The binder covers a mixed surface on a PaaI family thioesterase, where a helix rich in charged and polar side chains lies beside strands bearing threonines and valines.

Target sequence: MDYNELAKQRNEQNHFARYIGIVTTKIEKGYAEAVLTVKPEHMNAMNIVHGGCIYTLADVATGSAAASLCSQAVTTSGEYHYLYSAKNTKQLKAYSKCIKNGKNVLLFDVEIKSDDDNIIGKGTFTCYRLQ

Starting minibinder, 89 residues: GKEEELEEYKEKIKTDVEKLKTLKEVRELLYYYQINVTEILDIAKDKYKNIEEVYEEMTKIAKELDKIKDLEEAKKLLEDKLLEILGVQ

Backbone model:
């Protein structure tokens, strides 16, 4: 599988990720990285990157990793723990890795780091193969 | 890309930069190209192999722009750097 071409397709076709400004930068089998360059529109009322925006970044990276393992999958559950606020961060990077590649169910660990390489949160996502 | 596609995209960049009136708009244009990194990769594929490489070049431009307070200097930097990414010259 040409993972560079897959990442290109993900970036072109994921309309919500494009709207938010999330770019999948790397895909490998069962693994993906995605980056958000932070803009003022991503801030919440406390001038911290909005938790929903961070969650979307985790979800997009996971979807890109899942695309490397099957043609169609849907997220059935996701959880994310906000460990540090993203206050003075210019970029956030998500790393999603498949930890269970089952017949029907895929499980992913996701980690998000700020541009100073600090972990700002971690999550777990479950996807279901549609075929 | 093809030489005709390259020249057309170079003119697009020059036109886009010419219209900018504020430092905020300069950064917004860079962000636009960063989000649309696939377009640039398609044109510059002889120089760059993947999305990560081009995205990182855009990030470097952003860091340089953060140091500039003069609008015309910022516009020149953005244009020169984007054209550099596109061109093998």
């Amino acid at each position: 599988m040409d993972y560079n071409e897959l990442a290109k397709q993900r970036n072109e076709q994921n309309h919500f990720a494009r709207y938010i400004g999330i770019v999948t930068t790397k895909i490998e089998k069962g693994y993906a990285e995605a980056v958000l360059t932070v803009k003022p529109e991503h801030m919440n009322a406390m001038n911290i990157v909005h938790g929903g925006c961070i969650y979307t970044l985790a979800d997009v990276a996971t979807g890109s990793a899942a695309a490397s393992l099957c043609s169609q999958a849907v997220t059935t559950s996701g959880e994310y723990h906000y460990l540090y606020s993203a206050k003075n961060t210019k970029q956030l990077k998500a790393y999603s890795k498949c930890i269970k590649n089952g017949k029907n169910v895929l499980l992913f660990d996701v980690e998000i780091k700020s541009d100073d390489d600090n972990i700002i949160g971690k999550g777990t996502f479950t996807c279901y193969r549609l075929q | 890309g093809k030489e005709e596609e390259l020249e057309e995209y170079k003119e697009k960049i020059k036109t886009d930069v010419e219209k900018l009136k504020t430092l905020k708009e300069v950064r917004e244009l860079l962000y636009y190209y960063q989000i649309n990194v696939t377009e640039i990769l398609d044109i510059a594929k002889d120089k760059y192999k993947n999305i990560e490489e081009v995205y990182e070049e855009m990030t470097k431009i952003a860091k340089e722009l953060d140091k500039i307070k003069d609008l015309e200097e910022a516009k020149k930097l953005l244009e020169d750097k984007l054209l550099e990414i596109l061109g093998v010259q």

At the start, the binder's second helix rests Y31 against target T37 and K39, hydrogen-bonds N36 to target R18, and pairs D42 with target K8. Its third helix sets I51 on target A7 and T25, lays Y55 across the strands, and pairs D66 with target K90.

Every structure and every effect on binding here comes from computation, not experiment. Each step mutates the baseline, the best binder so far, and is compared with it. Residues belong to the binder unless marked as the target's.

What does L41F+E52G+T59S do to the starting design?

Predicted affinity rises sharply, and this becomes the baseline. F41, in the second helix, gains packing against target N4. G52, in the third, forms a backbone-to-backbone hydrogen bond with target T25, and the glutamate that sat near target E33 is gone. S59 keeps the hydrogen bond to target Q91, while Y31 loses its bond to the backbone of target I20. Closer approach and less repulsion plausibly help, though no mutation is isolated.

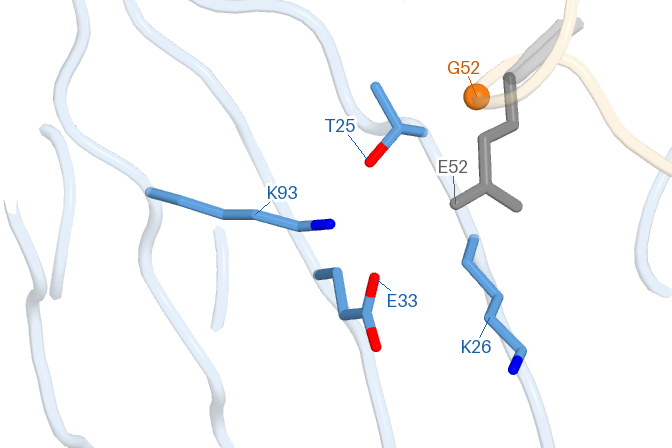
E52G near target T25 and E33, with the old side chain gray, the new residue orange and target residues blue. Here and below, any dashes link polar atoms that lie close in one sampled model; the text follows the consensus of the predictions, so the two can differ.

How does Y31Q+I35V+K49Q+I51V fare?

It scores far below the baseline. Q31 keeps target K39 but loses target T37, and V51 only grazes the strand, whereas isoleucine packed against target A7 and T25. V35 and Q49 preserve their predecessors' contacts, so thinner packing at 31 and 51 is the likelier cause.

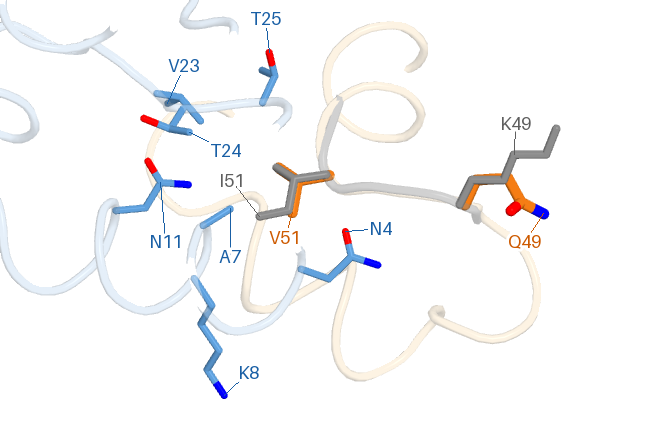
I51V and K49Q beside target N4, A7 and T25.

What follows from Y31M+N36L+D42N+K49I?

Predicted affinity falls steeply, and the binder cannot be placed reliably. Leucine cannot make N36's hydrogen bond to target R18, and asparagine lacks the charge D42 offered target K8. Either loss may contribute.

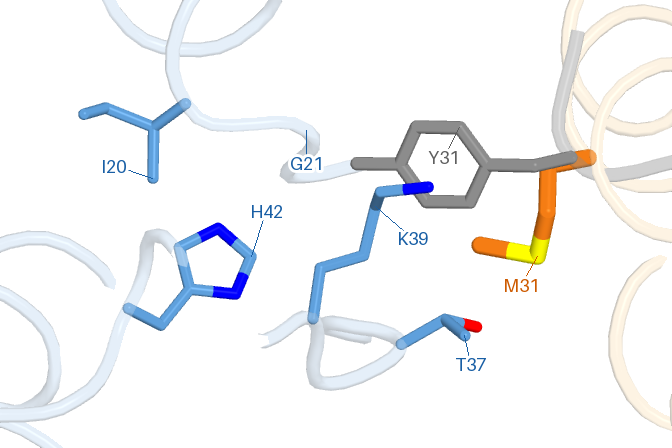
Y31M laid onto the baseline's pose, near target T37 and K39.

Where does Q34L+F41A+K49R+N50R land?

It lands far below the baseline, with no dependable pose. Alanine removes the ring that lay against target N4, a possible cause. Q34 and N50 had only glancing contacts, and K49 bonded to target N4 through backbone.

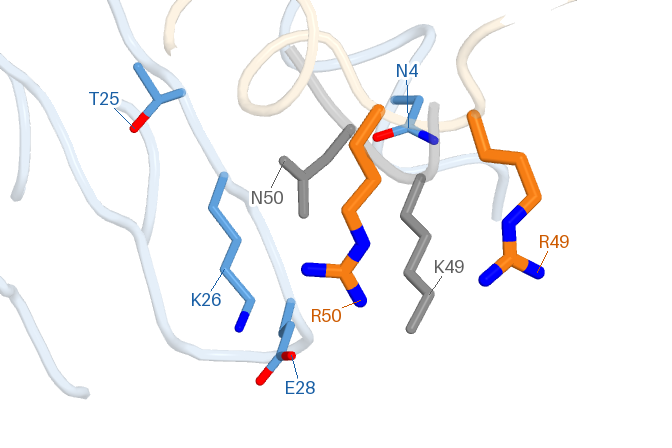
N50R and K49R near target N4, T25 and K26.

What is the effect of I35N+F41M+I51P+G52K?

The variant is predicted to bind far worse, and its placement is uncertain. Proline at 51 and a long lysine at 52 could disturb the backbone that meets target T25, while the side chains that touched target G21 and N4 change too.

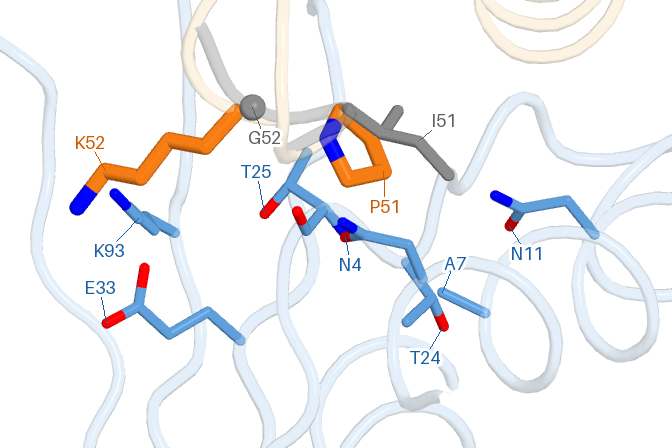
I51P and G52K superimposed on the baseline's pose, by target A7 and T25.

How does F41L+D42E+I51F+Y55V compare?

It scores far below the baseline and yields no trustworthy complex. Y55 spanned target V23, T25 and V35 and hydrogen-bonded to target T37. Valine has neither that reach nor a hydroxyl, which may explain part of the drop.

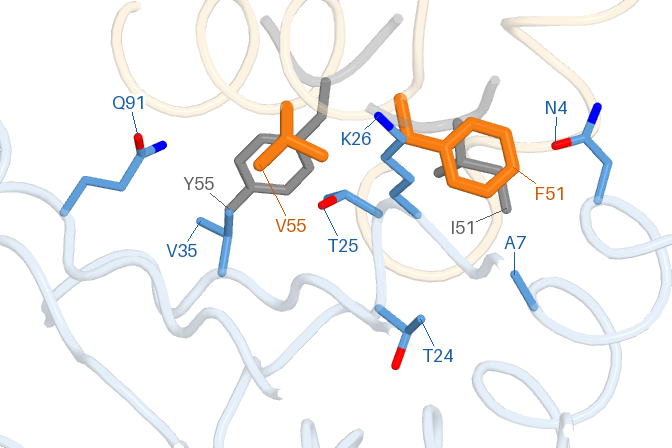
I51F and Y55V with target A7, T25 and V35.

What happens with R27E+T38N+A62M+L71V?

This design is predicted to bind better, and all four mutations enter the baseline. T38 simply leaned on target K8; N38 keeps that packing and hydrogen-bonds to the same lysine's backbone and to target N11, as suits an amide that both donates and accepts. M62 reaches target Q91, which alanine did not, and I51 now also touches target K8. Positions 27 and 71 make no lasting contact, so 38 and 62 are the likelier contributors.

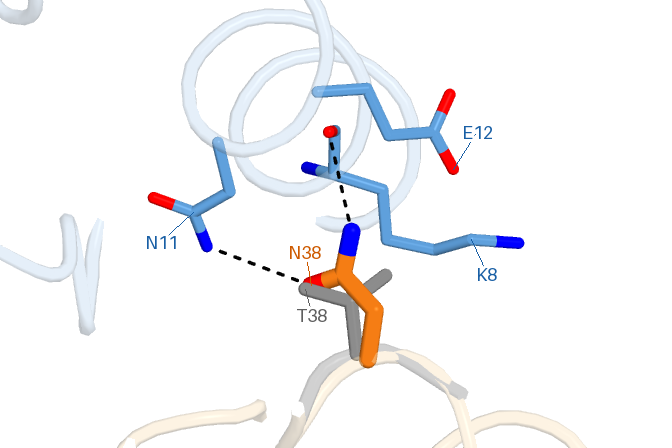
T38N beside target K8, N11 and E12.

What comes of I35Y+I51H+Y55K?

Predicted affinity drops a long way, leaving the pose unresolved. I51 and Y55 supplied much of the third helix's packing, and a polar histidine and a charged lysine probably suit target A7, V23 and V35 poorly.

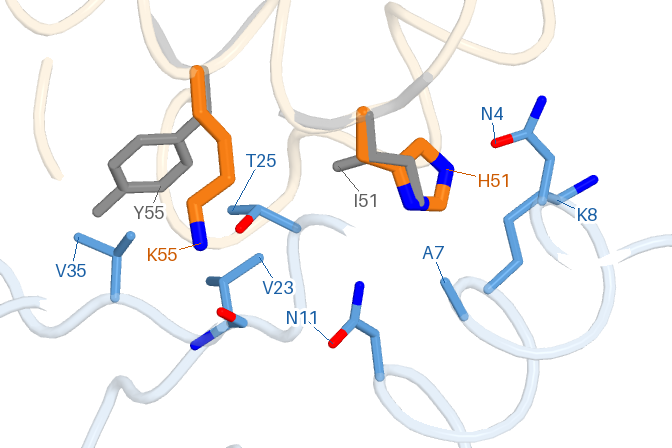
I51H and Y55K overlaid on the baseline's pose, near target A7, V23 and V35.

How does the binder respond to N38Q+F41A+N50I+G52N?

It is predicted to bind far worse, with no clear docking position. Glutamine may be too long for N38's hydrogen bonds, alanine gives up F41's ring, and asparagine adds bulk beside target T25.

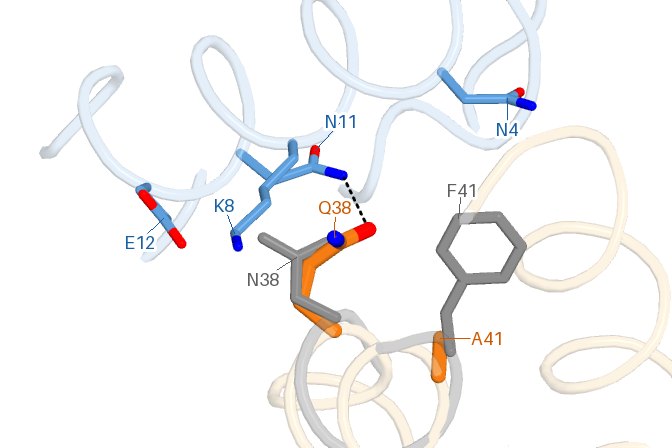
N38Q and F41A near target N4, K8 and N11.

What does I35T+D42Y+G52H bring?

Predicted affinity falls sharply, and no reliable pose emerges. D42 lay near the like charge of target E5 but formed a salt bridge with target K8, which tyrosine cannot do. Histidine at 52 may also crowd the backbone bond to target T25.

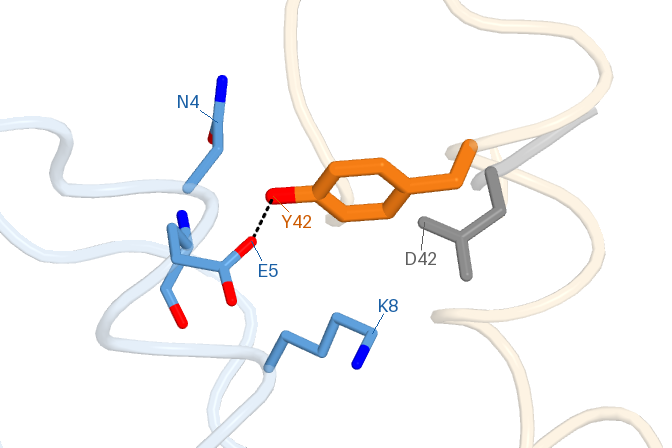
D42Y with target N4, E5 and K8.

Where does V37H+K49E+I68E stand?

It scores far below the baseline, without a settled pose. The old contacts explain little: V37 only brushed target V23, K49 in the loop made a backbone hydrogen bond to target N4, and I68 had no steady partner.

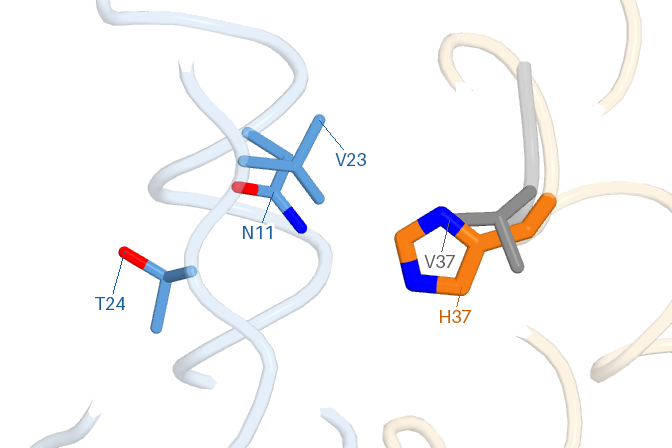
V37H near target N11, V23 and T24.

What results from E28D+F41Y+G52S?

The variant is predicted to bind worse. Yet D28 turns a glancing contact with target K39 into a salt bridge, Y41 adds a hydrogen bond to target N4, and S52 packs against target T25 while keeping the backbone bond. The contacts do not account for the decline, a reminder that extra polar bonds need not pay.

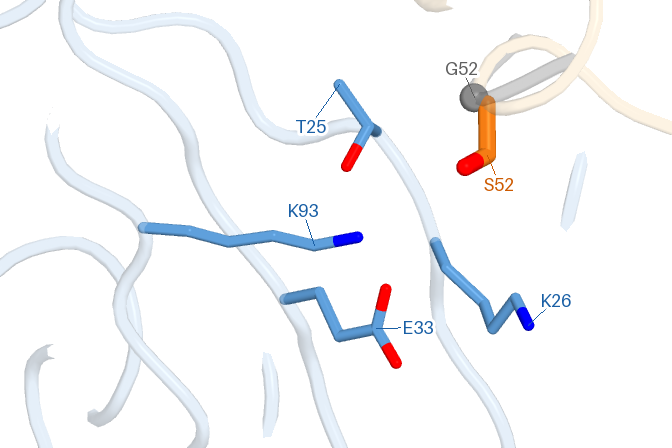
G52S beside target T25 and E33.

How does Q34A+D42G+N50A+G52K turn out?

It scores far below the baseline, and its position on the target is unclear. Q34 and N50 hardly met the target, so suspicion falls on losing D42's salt bridge to target K8 and on putting lysine where glycine approached target T25.

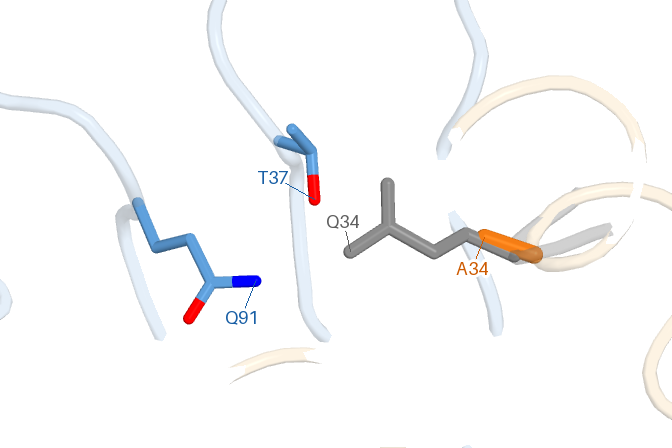
Q34A laid onto the baseline's pose, by target T37 and Q91.

What does E28R+Y31F+M62L change?

Predicted affinity falls. R28 forms a salt bridge with target E41, F31 retains tyrosine's packing, and Q34 and I35 gain contacts with target T37 and R18, respectively. However, L62 gives up methionine's packing against target Q91. That loss, or the missing hydroxyl at 31, may outweigh the gains.

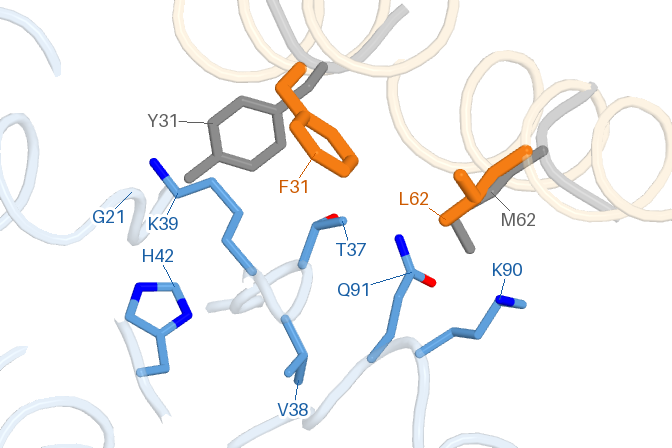
Y31F and M62L among target T37, K39 and Q91.

How does a step with Y31L+F41T+I43F+M62A score?

It comes in far below the baseline. L31 still lies against target T37 and K39, and F43 stays out of contact, but T41 loses target N4 and A62 loses target Q91. N38's bond to target N11 also disappears, and contacts around target N4 rearrange. The smaller side chains at 41 and 62 may leave too little packing.

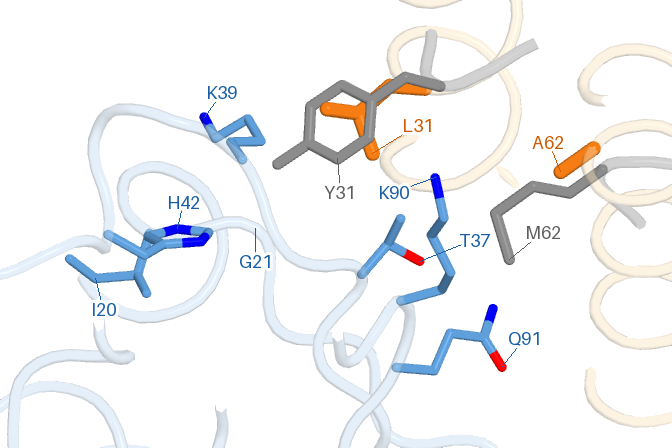
Y31L and M62A near target T37, K39 and Q91.

What is predicted for Q34R+N38G+I51V?

Predicted binding is far worse. R34 gains hydrogen bonds to target T37 and Q91, but G38 loses all of asparagine's contacts, and V51 retains only target T25. Both losses loosen the modelled hold on the target helix, and arginine apparently cannot compensate.

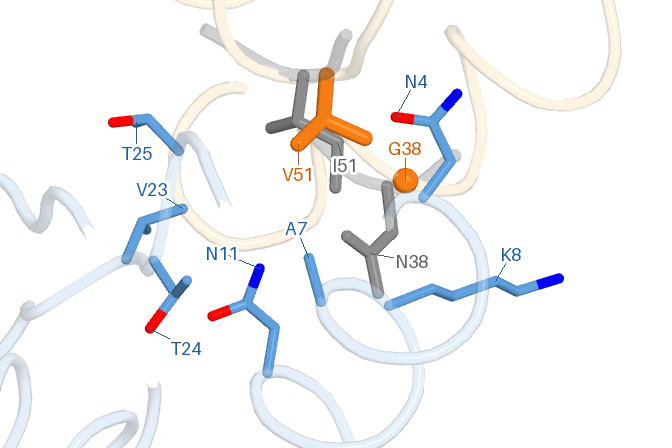
I51V and N38G with target A7, K8, N11 and T25.

How does Q34R+F41L+K49Y perform?

It scores far below the baseline and cannot be docked with confidence. Position 41 returns to leucine, which had no steady contact in the starting design. That design still had a defined pose, so the mutations at 34 and 49 may share responsibility.

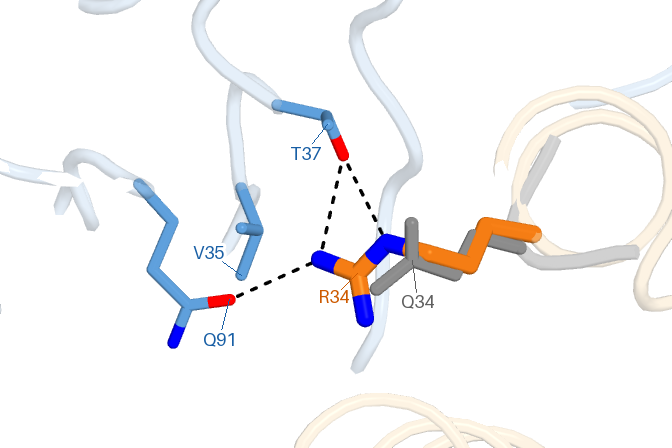
Q34R near target V35, T37 and Q91.

What effect does N38G+D42G+M62A+K81V have?

Predicted affinity falls steeply. G38 merely skims target K8, G42 forfeits the salt bridge to it, and A62 no longer reaches target Q91. Position 81 makes no steady contact either way. Besides removing contacts, the glycines may destabilize the second helix.

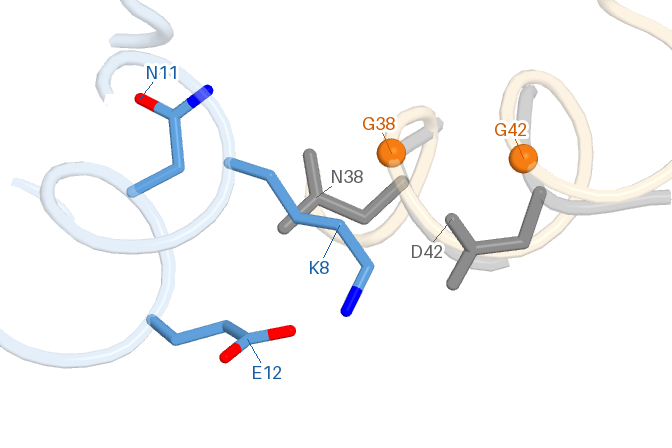
N38G and D42G beside target K8, N11 and E12.

The best design overall combines L41F+E52G+T59S with R27E+T38N+A62M+L71V. It is predicted to bind far better than the start, and its interface is modelled with confidence.

Final sequence: GKEEELEEYKEKIKTDVEKLKTLKEVEELLYYYQINVNEIFDIAKDKYKNIGEVYEEMSKIMKELDKIKDVEEAKKLLEDKLLEILGVQ

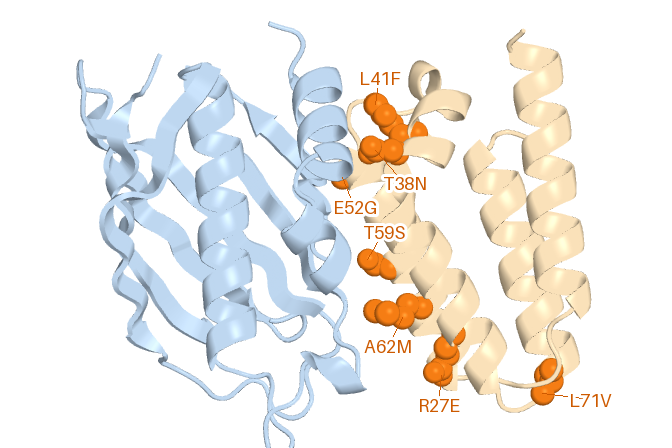
The final complex, with the target pale blue, the binder pale orange and side chains that differ from the start as orange spheres.

Against the target helix, the predictions favor an asparagine at 38 to hydrogen-bond with target K8 and N11, a phenylalanine at 41 against target N4, and an aspartate at 42 paired with target K8. Toward the strands, they favor isoleucine at 51 to bridge helix and strand, glycine at 52 for a backbone bond to target T25, and tyrosine at 55 for broad packing and a hydrogen bond to target T37. At the edges, Y31 covers target T37 and K39, N36 bonds to target R18, S59 and the long M62 meet target Q91, and D66 pairs with target K90.

The predictions disfavor shrinking 38, 41, 51 or 62, removing the charge at 42, placing bulk at 52, and replacing the ring at 55. New polar contacts elsewhere do not offset such losses in these steps. Because the mutations always come in groups, each single-position preference remains an inference.